Researcher: A phenylalanine on a loop, with a methionine nearby, marks this site on HmuV, a hemin import ATP-binding protein from Micromonosporaceae. We start from a 69-residue minibinder.

Target: MISTDNVSYLAGTRQIISQISFSVPEKHLLSIVGPNGAGKSTLLALLAGDLRPASGQVLLAGQPVHRMRPAALARQRAVMPQSTALAFGFTAAEIVRMGTEHDDPAVARQALDQVGAADLAERSFPSLSGGEQARVTLARVIAQHTPVLMLDEPTAHLDIKHQHIVLNLARSLADAGRTVIAVLHDLNLAARYSDTIAIMREGRLVTVGTPTETLVAERLSDVYDHPIGVYSHPAMSAPLCLDR

Starting binder: MKELLRRVFESYLKQVMKVRGFKNADEILDFLLSLDDEKKYDVLAVLASNGFQANPTTVEYIEELYEGR

Predicted starting complex, target first:
Amino acid sequence: MISTDNVSYLAGTRQIISQISFSVPEKHLLSIVGPNGAGKSTLLALLAGDLRPASGQVLLAGQPVHRMRPAALARQRAVMPQSTALAFGFTAAEIVRMGTEHDDPAVARQALDQVGAADLAERSFPSLSGGEQARVTLARVIAQHTPVLMLDEPTAHLDIKHQHIVLNLARSLADAGRTVIAVLHDLNLAARYSDTIAIMREGRLVTVGTPTETLVAERLSDVYDHPIGVYSHPAMSAPLCLDR
Amino acid sequence: MKELLRRVFESYLKQVMKVRGFKNADEILDFLLSLDDEKKYDVLAVLASNGFQANPTTVEYIEELYEGR
Repeated sequence: MISTDNVSYLAGTRQIISQISFSVPEKHLLSIVGPNGAGKSTLLALLAGDLRPASGQVLLAGQPVHRMRPAALARQRAVMPQSTALAFGFTAAEIVRMGTEHDDPAVARQALDQVGAADLAERSFPSLSGGEQARVTLARVIAQHTPVLMLDEPTAHLDIKHQHIVLNLARSLADAGRTVIAVLHDLNLAARYSDTIAIMREGRLVTVGTPTETLVAERLSDVYDHPIGVYSHPAMSAPLCLDR
Repeated sequence: MKELLRRVFESYLKQVMKVRGFKNADEILDFLLSLDDEKKYDVLAVLASNGFQANPTTVEYIEELYEGR
């Protein structure tokens, strides 16, 4: 499984991640939340093995991820990065095929259907909106068929409909036994969809737990430096966070 | 997949040329195309994980692979 042991990370001389230790719950949807600059995407990249910690280590199934070959990592976890450089001259279907081990068009088509992007298959990837590109990229990640998925802001730039399509899919993958780690901005989406929430601030892990355990008004107000109320959601069993 | 991978590697190396003025891009392309399929998939996985960007991680990985040829 994935864990960190006193992980720190520096960008040049600036400390981005400070001594984070925790374990990612297996077969859960874990959301990482926190204000801009908290280090959320950096922590995700460290978990993925795409960044080398300045100190401490990240373990995957008891093995330091930095000692794993790229192919071995690719079989254990698939990464949807925060942004994708334009893939010159590639269709959406071709982007998704890049996730399949044997260039299987049926697998690629199924993954596009799951993200509601089947109609985009023959479109040039650079011609897609940011939201369309995000959904196509998620399809590529799904097609990789790994036990762990790491999603960096998968709902960014999506309308309400597609935010819920993406998060319902992430929820379904976790319910089916995959481990899903997502960086999310919206506390209410995190509350609604996550089994576990990790709250970050200024490169540190503030708390990890269920939505009810973590989304507490005093804590959120301190972390986000702004009054936040937390209430029982009127329509579902989840906290409702309202900035004031 | 072979043709798709060729286009991926070409696209990536063109990006590196724009950013760093990479002097031996044609030699590196030929090297990448000479790799067996498993190694090509390794390269693809590293590029994809980094959003197909010519960042220090992907550039260093490709350079180390090429220098160890």

Modeller: All the structures and binding effects we discuss are computed, not measured. Substitutions are always in the binder, and the residues they touch are the target's.

Researcher: Take isoleucine in place of both Leu4 and Val8, in the first helix. Both touch Phe90 and Met98, and Leu4 also reaches Glu94 and Arg97. Would binding stay the same?

Modeller: No, it is predicted to decrease. Ile8 keeps valine's partners, but Ile4 loses Arg97 and Met98, while the binder's Ala48 settles against Arg140. Shorter reach at position 4 may be responsible, though the substitutions aren't separated.

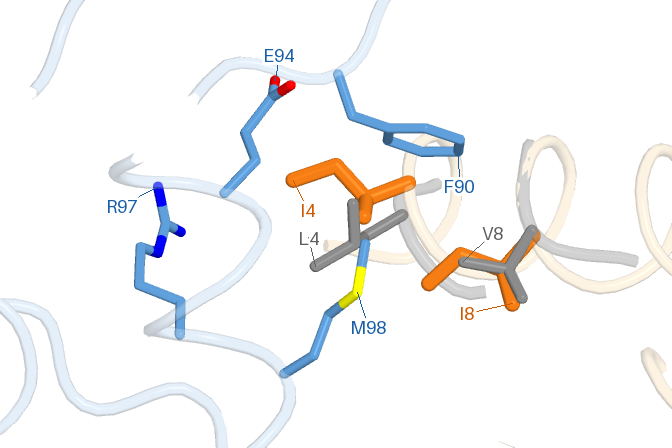
Isoleucine in place of Leu4 and Val8 near Phe90, Glu94, Arg97 and Met98, with old side chains gray, new ones orange and target residues blue. Here and below, any dashes link polar atoms that lie close in one sampled model; the text counts only contacts that most of the models share.

Researcher: Back on the starting design, is valine in place of Leu4 alone a gain, a loss or neutral?

Modeller: A predicted loss. Of leucine's partners, only Met98 remains. Valine, like isoleucine, branches next to the backbone and probably cannot span this patch.

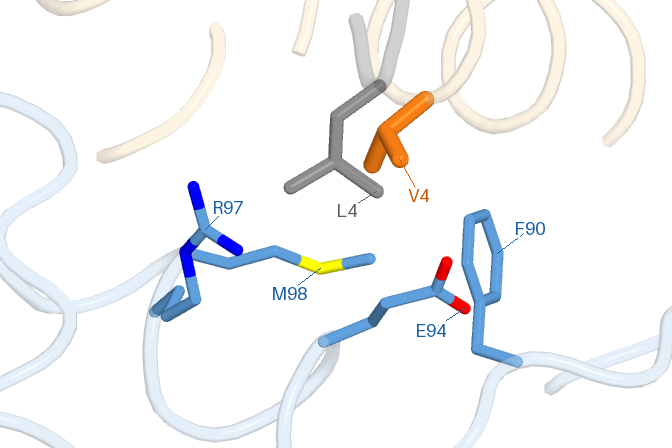
Valine in place of Leu4, near Phe90, Glu94, Arg97 and Met98.

Researcher: Consider asparagine in place of Arg7 and methionine in place of Tyr61. Arg7 lies against Phe90, salt-bridges Glu94 and hydrogen-bonds to the Gly89 backbone. Tyr61, in the fourth helix, touches Pro70. Stronger or weaker?

Modeller: Far weaker in the prediction, with no reliable placement on the target. Asparagine lacks arginine's charge and length, but losing the tyrosine ring could also matter.

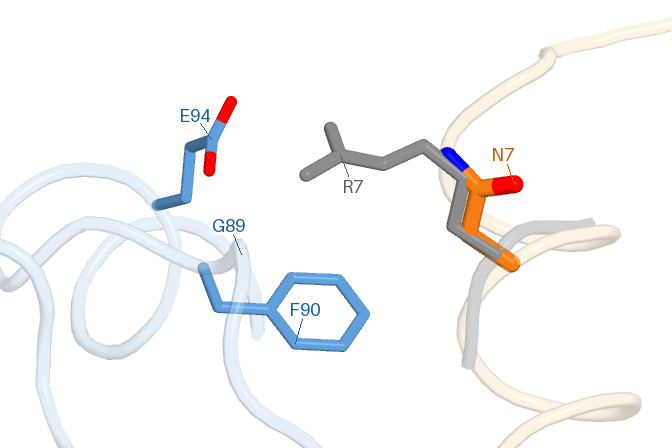
Asparagine in place of Arg7, near Gly89, Phe90 and Glu94.

Researcher: Phenylalanine in place of Val8, which meets Phe90 and Met98, comes with aspartate in place of Ala48, which grazes Arg140 from the third helix. Does that help or hurt?

Modeller: It is predicted to hurt badly, and the binding arrangement becomes uncertain. The ring may crowd the interface, or aspartate may be costly to bury. The starting design stays.

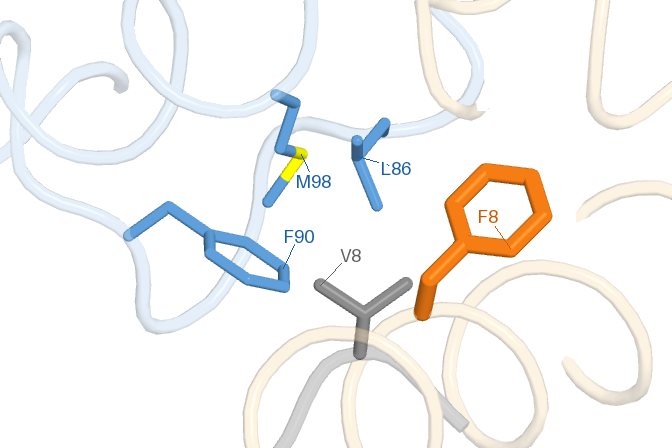
Phenylalanine in place of Val8, near Leu86, Phe90 and Met98.

Researcher: With just valine in place of Ala48, at that light contact with Arg140, is binding predicted to be stronger?

Modeller: Yes, it appears stronger. Val48 nestles against Met98, Arg140 and Gln144, and its backbone hydrogen-bonds to Arg140. It probably fills space that alanine leaves empty. This is now the best design so far.

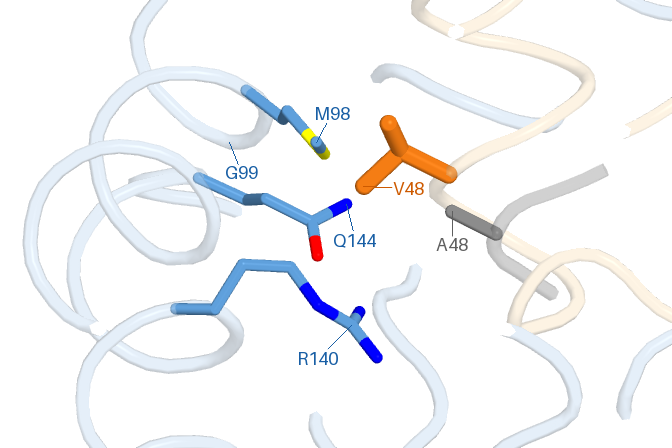
Valine in place of Ala48, near Met98, Gly99, Arg140 and Gln144.

Researcher: Suppose lysine in place of Arg7 and asparagine in place of Val48 are the only differences, at the Glu94 salt bridge and that Met98 contact. Would binding hold?

Modeller: No, it is expected to fall sharply, and no trustworthy complex emerges. Lysine keeps the charge but lacks arginine's flat, hydrogen-bonding tip, while asparagine brings polarity to a greasy contact. Either could be responsible.

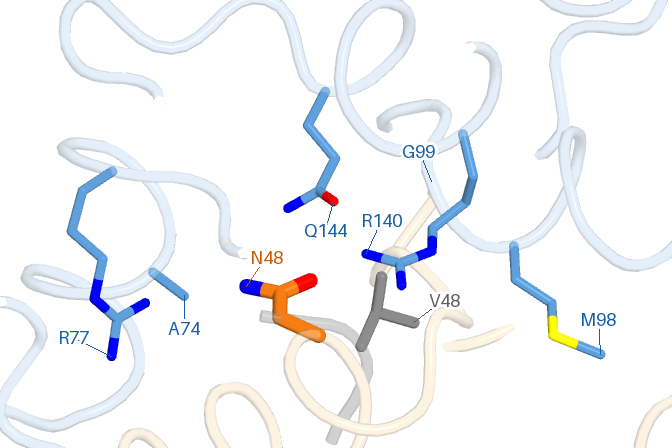
Asparagine in place of Val48, laid onto the earlier design's pose, near Met98, Arg140 and Gln144.

Researcher: How would you label alanine in place of Gln53, a loop residue that hydrogen-bonds to the Ser83 backbone?

Modeller: Neutral, as modelled. Alanine makes no lasting contact. Elsewhere, the binder's Leu4 gains contact with Arg97 and its Asn55 stops resting against Asp50. The glutamine's bond seems dispensable, perhaps because water can replace it. The Val48 design remains our reference.

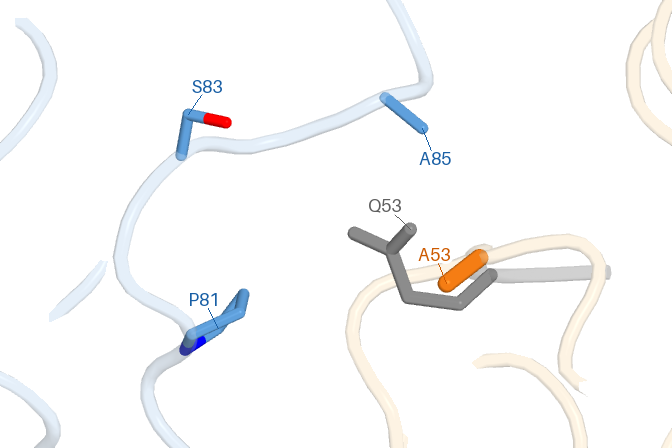
Alanine in place of Gln53, near Pro81, Ser83 and Ala85.

Researcher: Asp42, in the third helix, touches Ala71 and salt-bridges Arg75. Is glutamate in place of Asp42 stronger or weaker?

Modeller: Stronger, by prediction, so it is carried forward. Glu42 keeps Ala71 but loses the salt bridge, while the binder's Asn50 gains a hydrogen bond to the target's Asp50. The contacts at position 42 don't explain the gain, though glutamate generally suits helices better than aspartate.

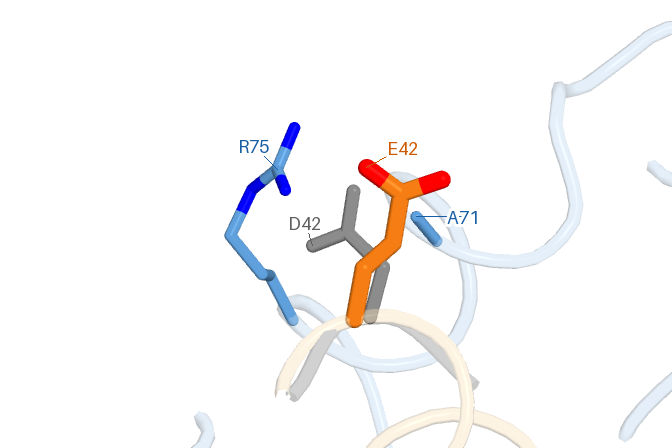
Glutamate in place of Asp42, near Ala71 and Arg75.

Researcher: Rate alanine in place of Ser11, which lies against Phe90, together with serine in place of Asn50, which makes that bond to Asp50.

Modeller: The pair is predicted to help, giving a new best design so far. Ala11 still meets Phe90, and Ser50 only brushes Asp50, Arg77 and Val79. The binder's Ser49 gains a backbone hydrogen bond to Arg77, while its Phe52 leaves Met98. Alanine may suit the aromatic neighbour, or the smaller serine may let the helix settle. Neither can be credited alone.

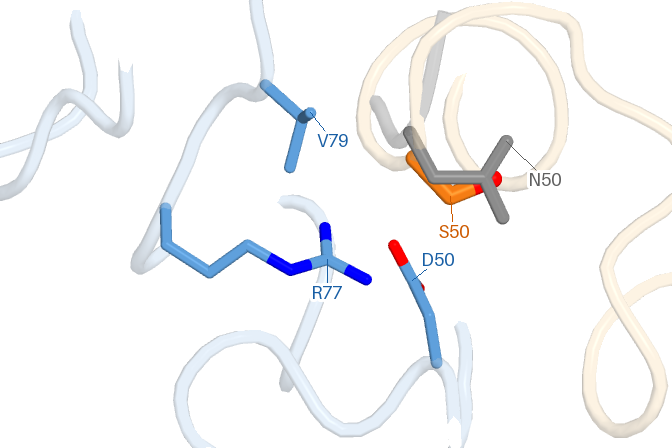
Serine in place of Asn50, near Asp50, Arg77 and Val79.

Researcher: Take histidine in place of Met1, which touches Asp103, and tyrosine in place of Glu60, which salt-bridges Arg52. Is tighter binding predicted?

Modeller: No, it appears comparable, so neither is kept. His1 still touches Asp103, and Tyr60 finds no steady partner. The binder's Ser50 gains hydrogen bonds to Asp50 and Arg77, and its Gln15 meets Leu86, while its Asn55 loses a bond to Asp50. Those shifts may offset the lost salt bridge.

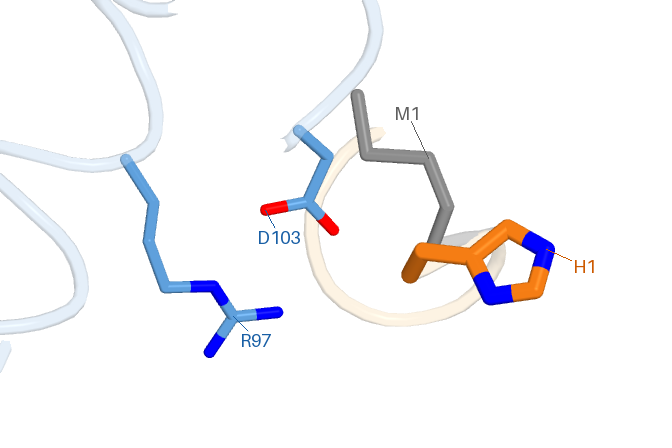
Histidine in place of Met1, near Arg97 and Asp103.

Researcher: Leu4 now touches Phe90, Glu94 and Arg97. With methionine in place of Leu4, would binding stay the same?

Modeller: Yes, the prediction is about level, and leucine stays. Met4 keeps Arg97 and reaches Asp103, giving up Phe90 and Glu94. The binder's Ala11 also loses Phe90. Methionine's length may let it find compensating contacts that isoleucine and valine cannot.

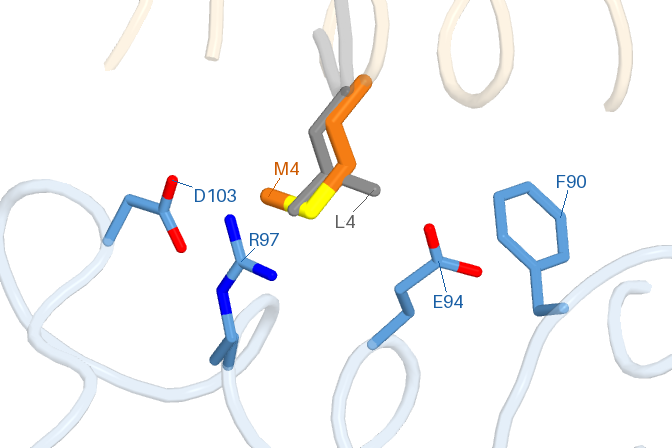
Methionine in place of Leu4, near Phe90, Glu94, Arg97 and Asp103.

Researcher: Arginine in place of Glu42 reverses the charge beside Ala71. Gain, loss or neutral?

Modeller: Predicted neutral, so glutamate stays. Arg42 still touches Ala71. The binder's Phe52 gains Met98 and Arg140, and its Glu38 loses a hydrogen bond to His102. A longer, helix-friendly side chain seems to matter more here than charge.

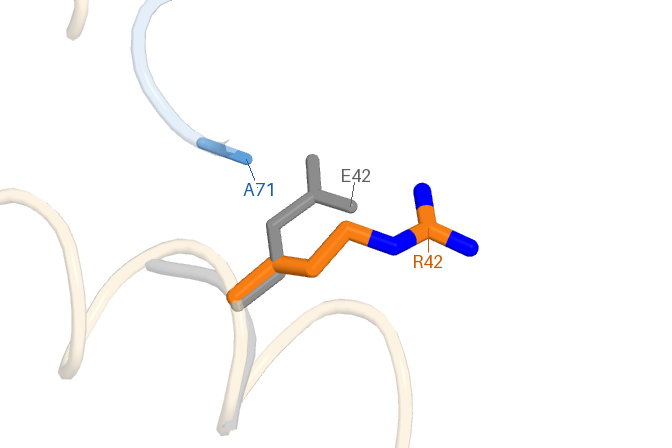
Arginine in place of Glu42, near Ala71.

Researcher: Is phenylalanine in place of Met1, against Asp103, stronger or weaker?

Modeller: Neither, it is modelled as about on par and isn't kept. Phe1 retains Asp103, and the binder's Phe52 again gains Met98 and Arg140. This chain end seems undemanding, perhaps because it is flexible.

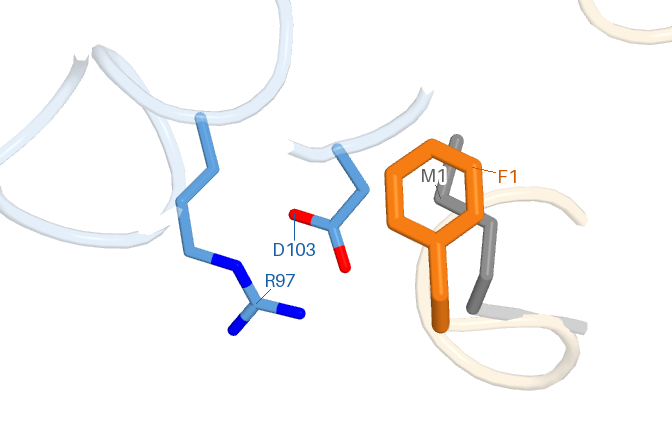
Phenylalanine in place of Met1, near Arg97 and Asp103.

Researcher: Rate leucine in place of Thr57 with alanine in place of Gly68, both in the fourth helix. Thr57 hydrogen-bonds to the backbones of Gly49 and Asp50 and touches Arg52. Gly68 has no regular partner.

Modeller: Neutral in the prediction, so neither is adopted. Leu57 lies against Gly49, Asp50, Pro70 and Leu73, while Ala68 stays clear. Elsewhere, the binder's Ser50 gains hydrogen bonds and its Glu38, Gln53 and Asn55 lose theirs. Nonpolar packing may roughly repay the bonds threonine gives up.

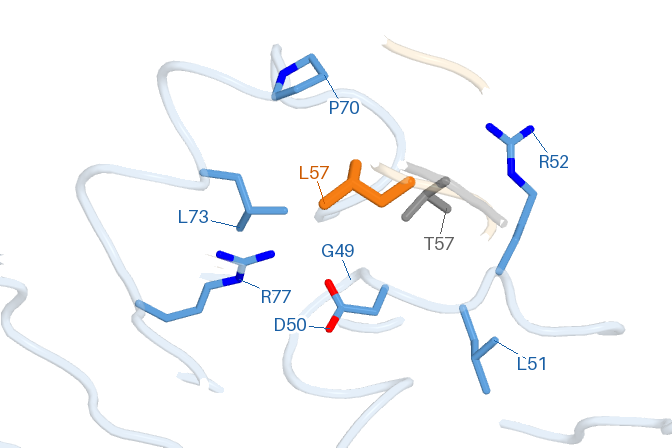
Leucine in place of Thr57, near Gly49, Asp50, Arg52, Pro70 and Leu73.

Researcher: Is tryptophan in place of Tyr61, against Pro70, predicted to bind more strongly?

Modeller: No, it appears comparable, and tyrosine stays. Trp61 also touches just Pro70. Either ring can probably cover the proline, and the extra bulk finds no new partner.

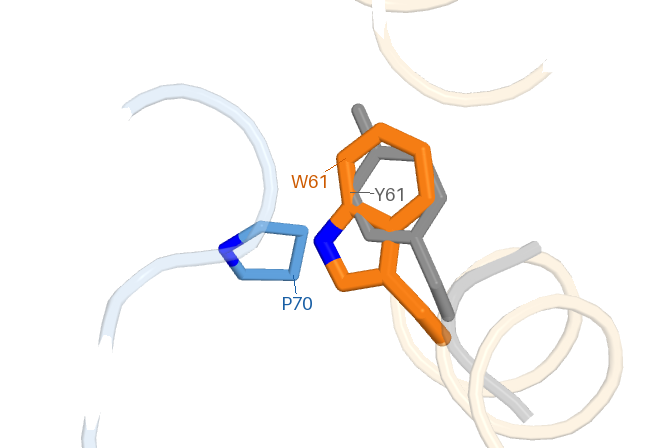
Tryptophan in place of Tyr61, near Pro70.

Researcher: Which design is best overall?

Modeller: The one carrying Ala11, Glu42, Val48 and Ser50. It is predicted to bind far better than the start, with a confidently modelled interface.

Its sequence: MKELLRRVFEAYLKQVMKVRGFKNADEILDFLLSLDDEKKYEVLAVLVSSGFQANPTTVEYIEELYEGR

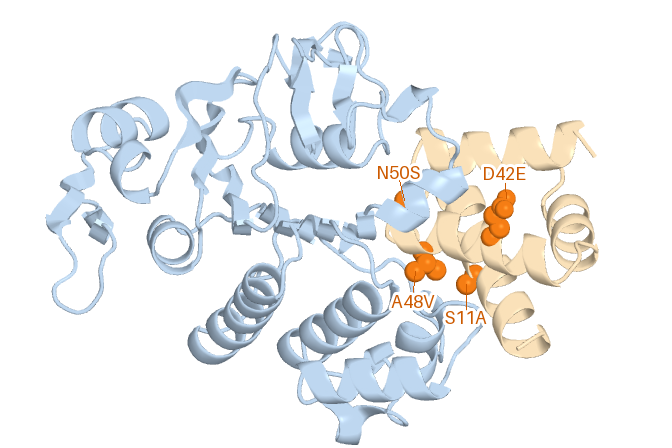
The final complex, target pale blue and binder pale orange, with side chains that differ from the start as orange spheres.

Researcher: What does this target want from a binder?

Modeller: The predictions favor nonpolar cover for the target's Phe90 and Met98. That means leucine or methionine at binder position 4, small residues at 8 and 11, and valine at 48, which also reaches Arg140. They favor keeping Arg7 paired with Glu94, although it only changes alongside other substitutions.

Further along, they favor glutamate or arginine over aspartate at 42, and an aromatic ring at 61 against Pro70. The binder's Ser49 hydrogen-bonds to the target strand at Arg77 and Val79, with the small Ser50 beside it. Positions 1, 53, 57 and 60 look more tolerant.

They argue against shortening position 4. More tentatively, since the evidence comes from paired substitutions, they suggest avoiding a bulky ring at 8 and polar or charged side chains at 48.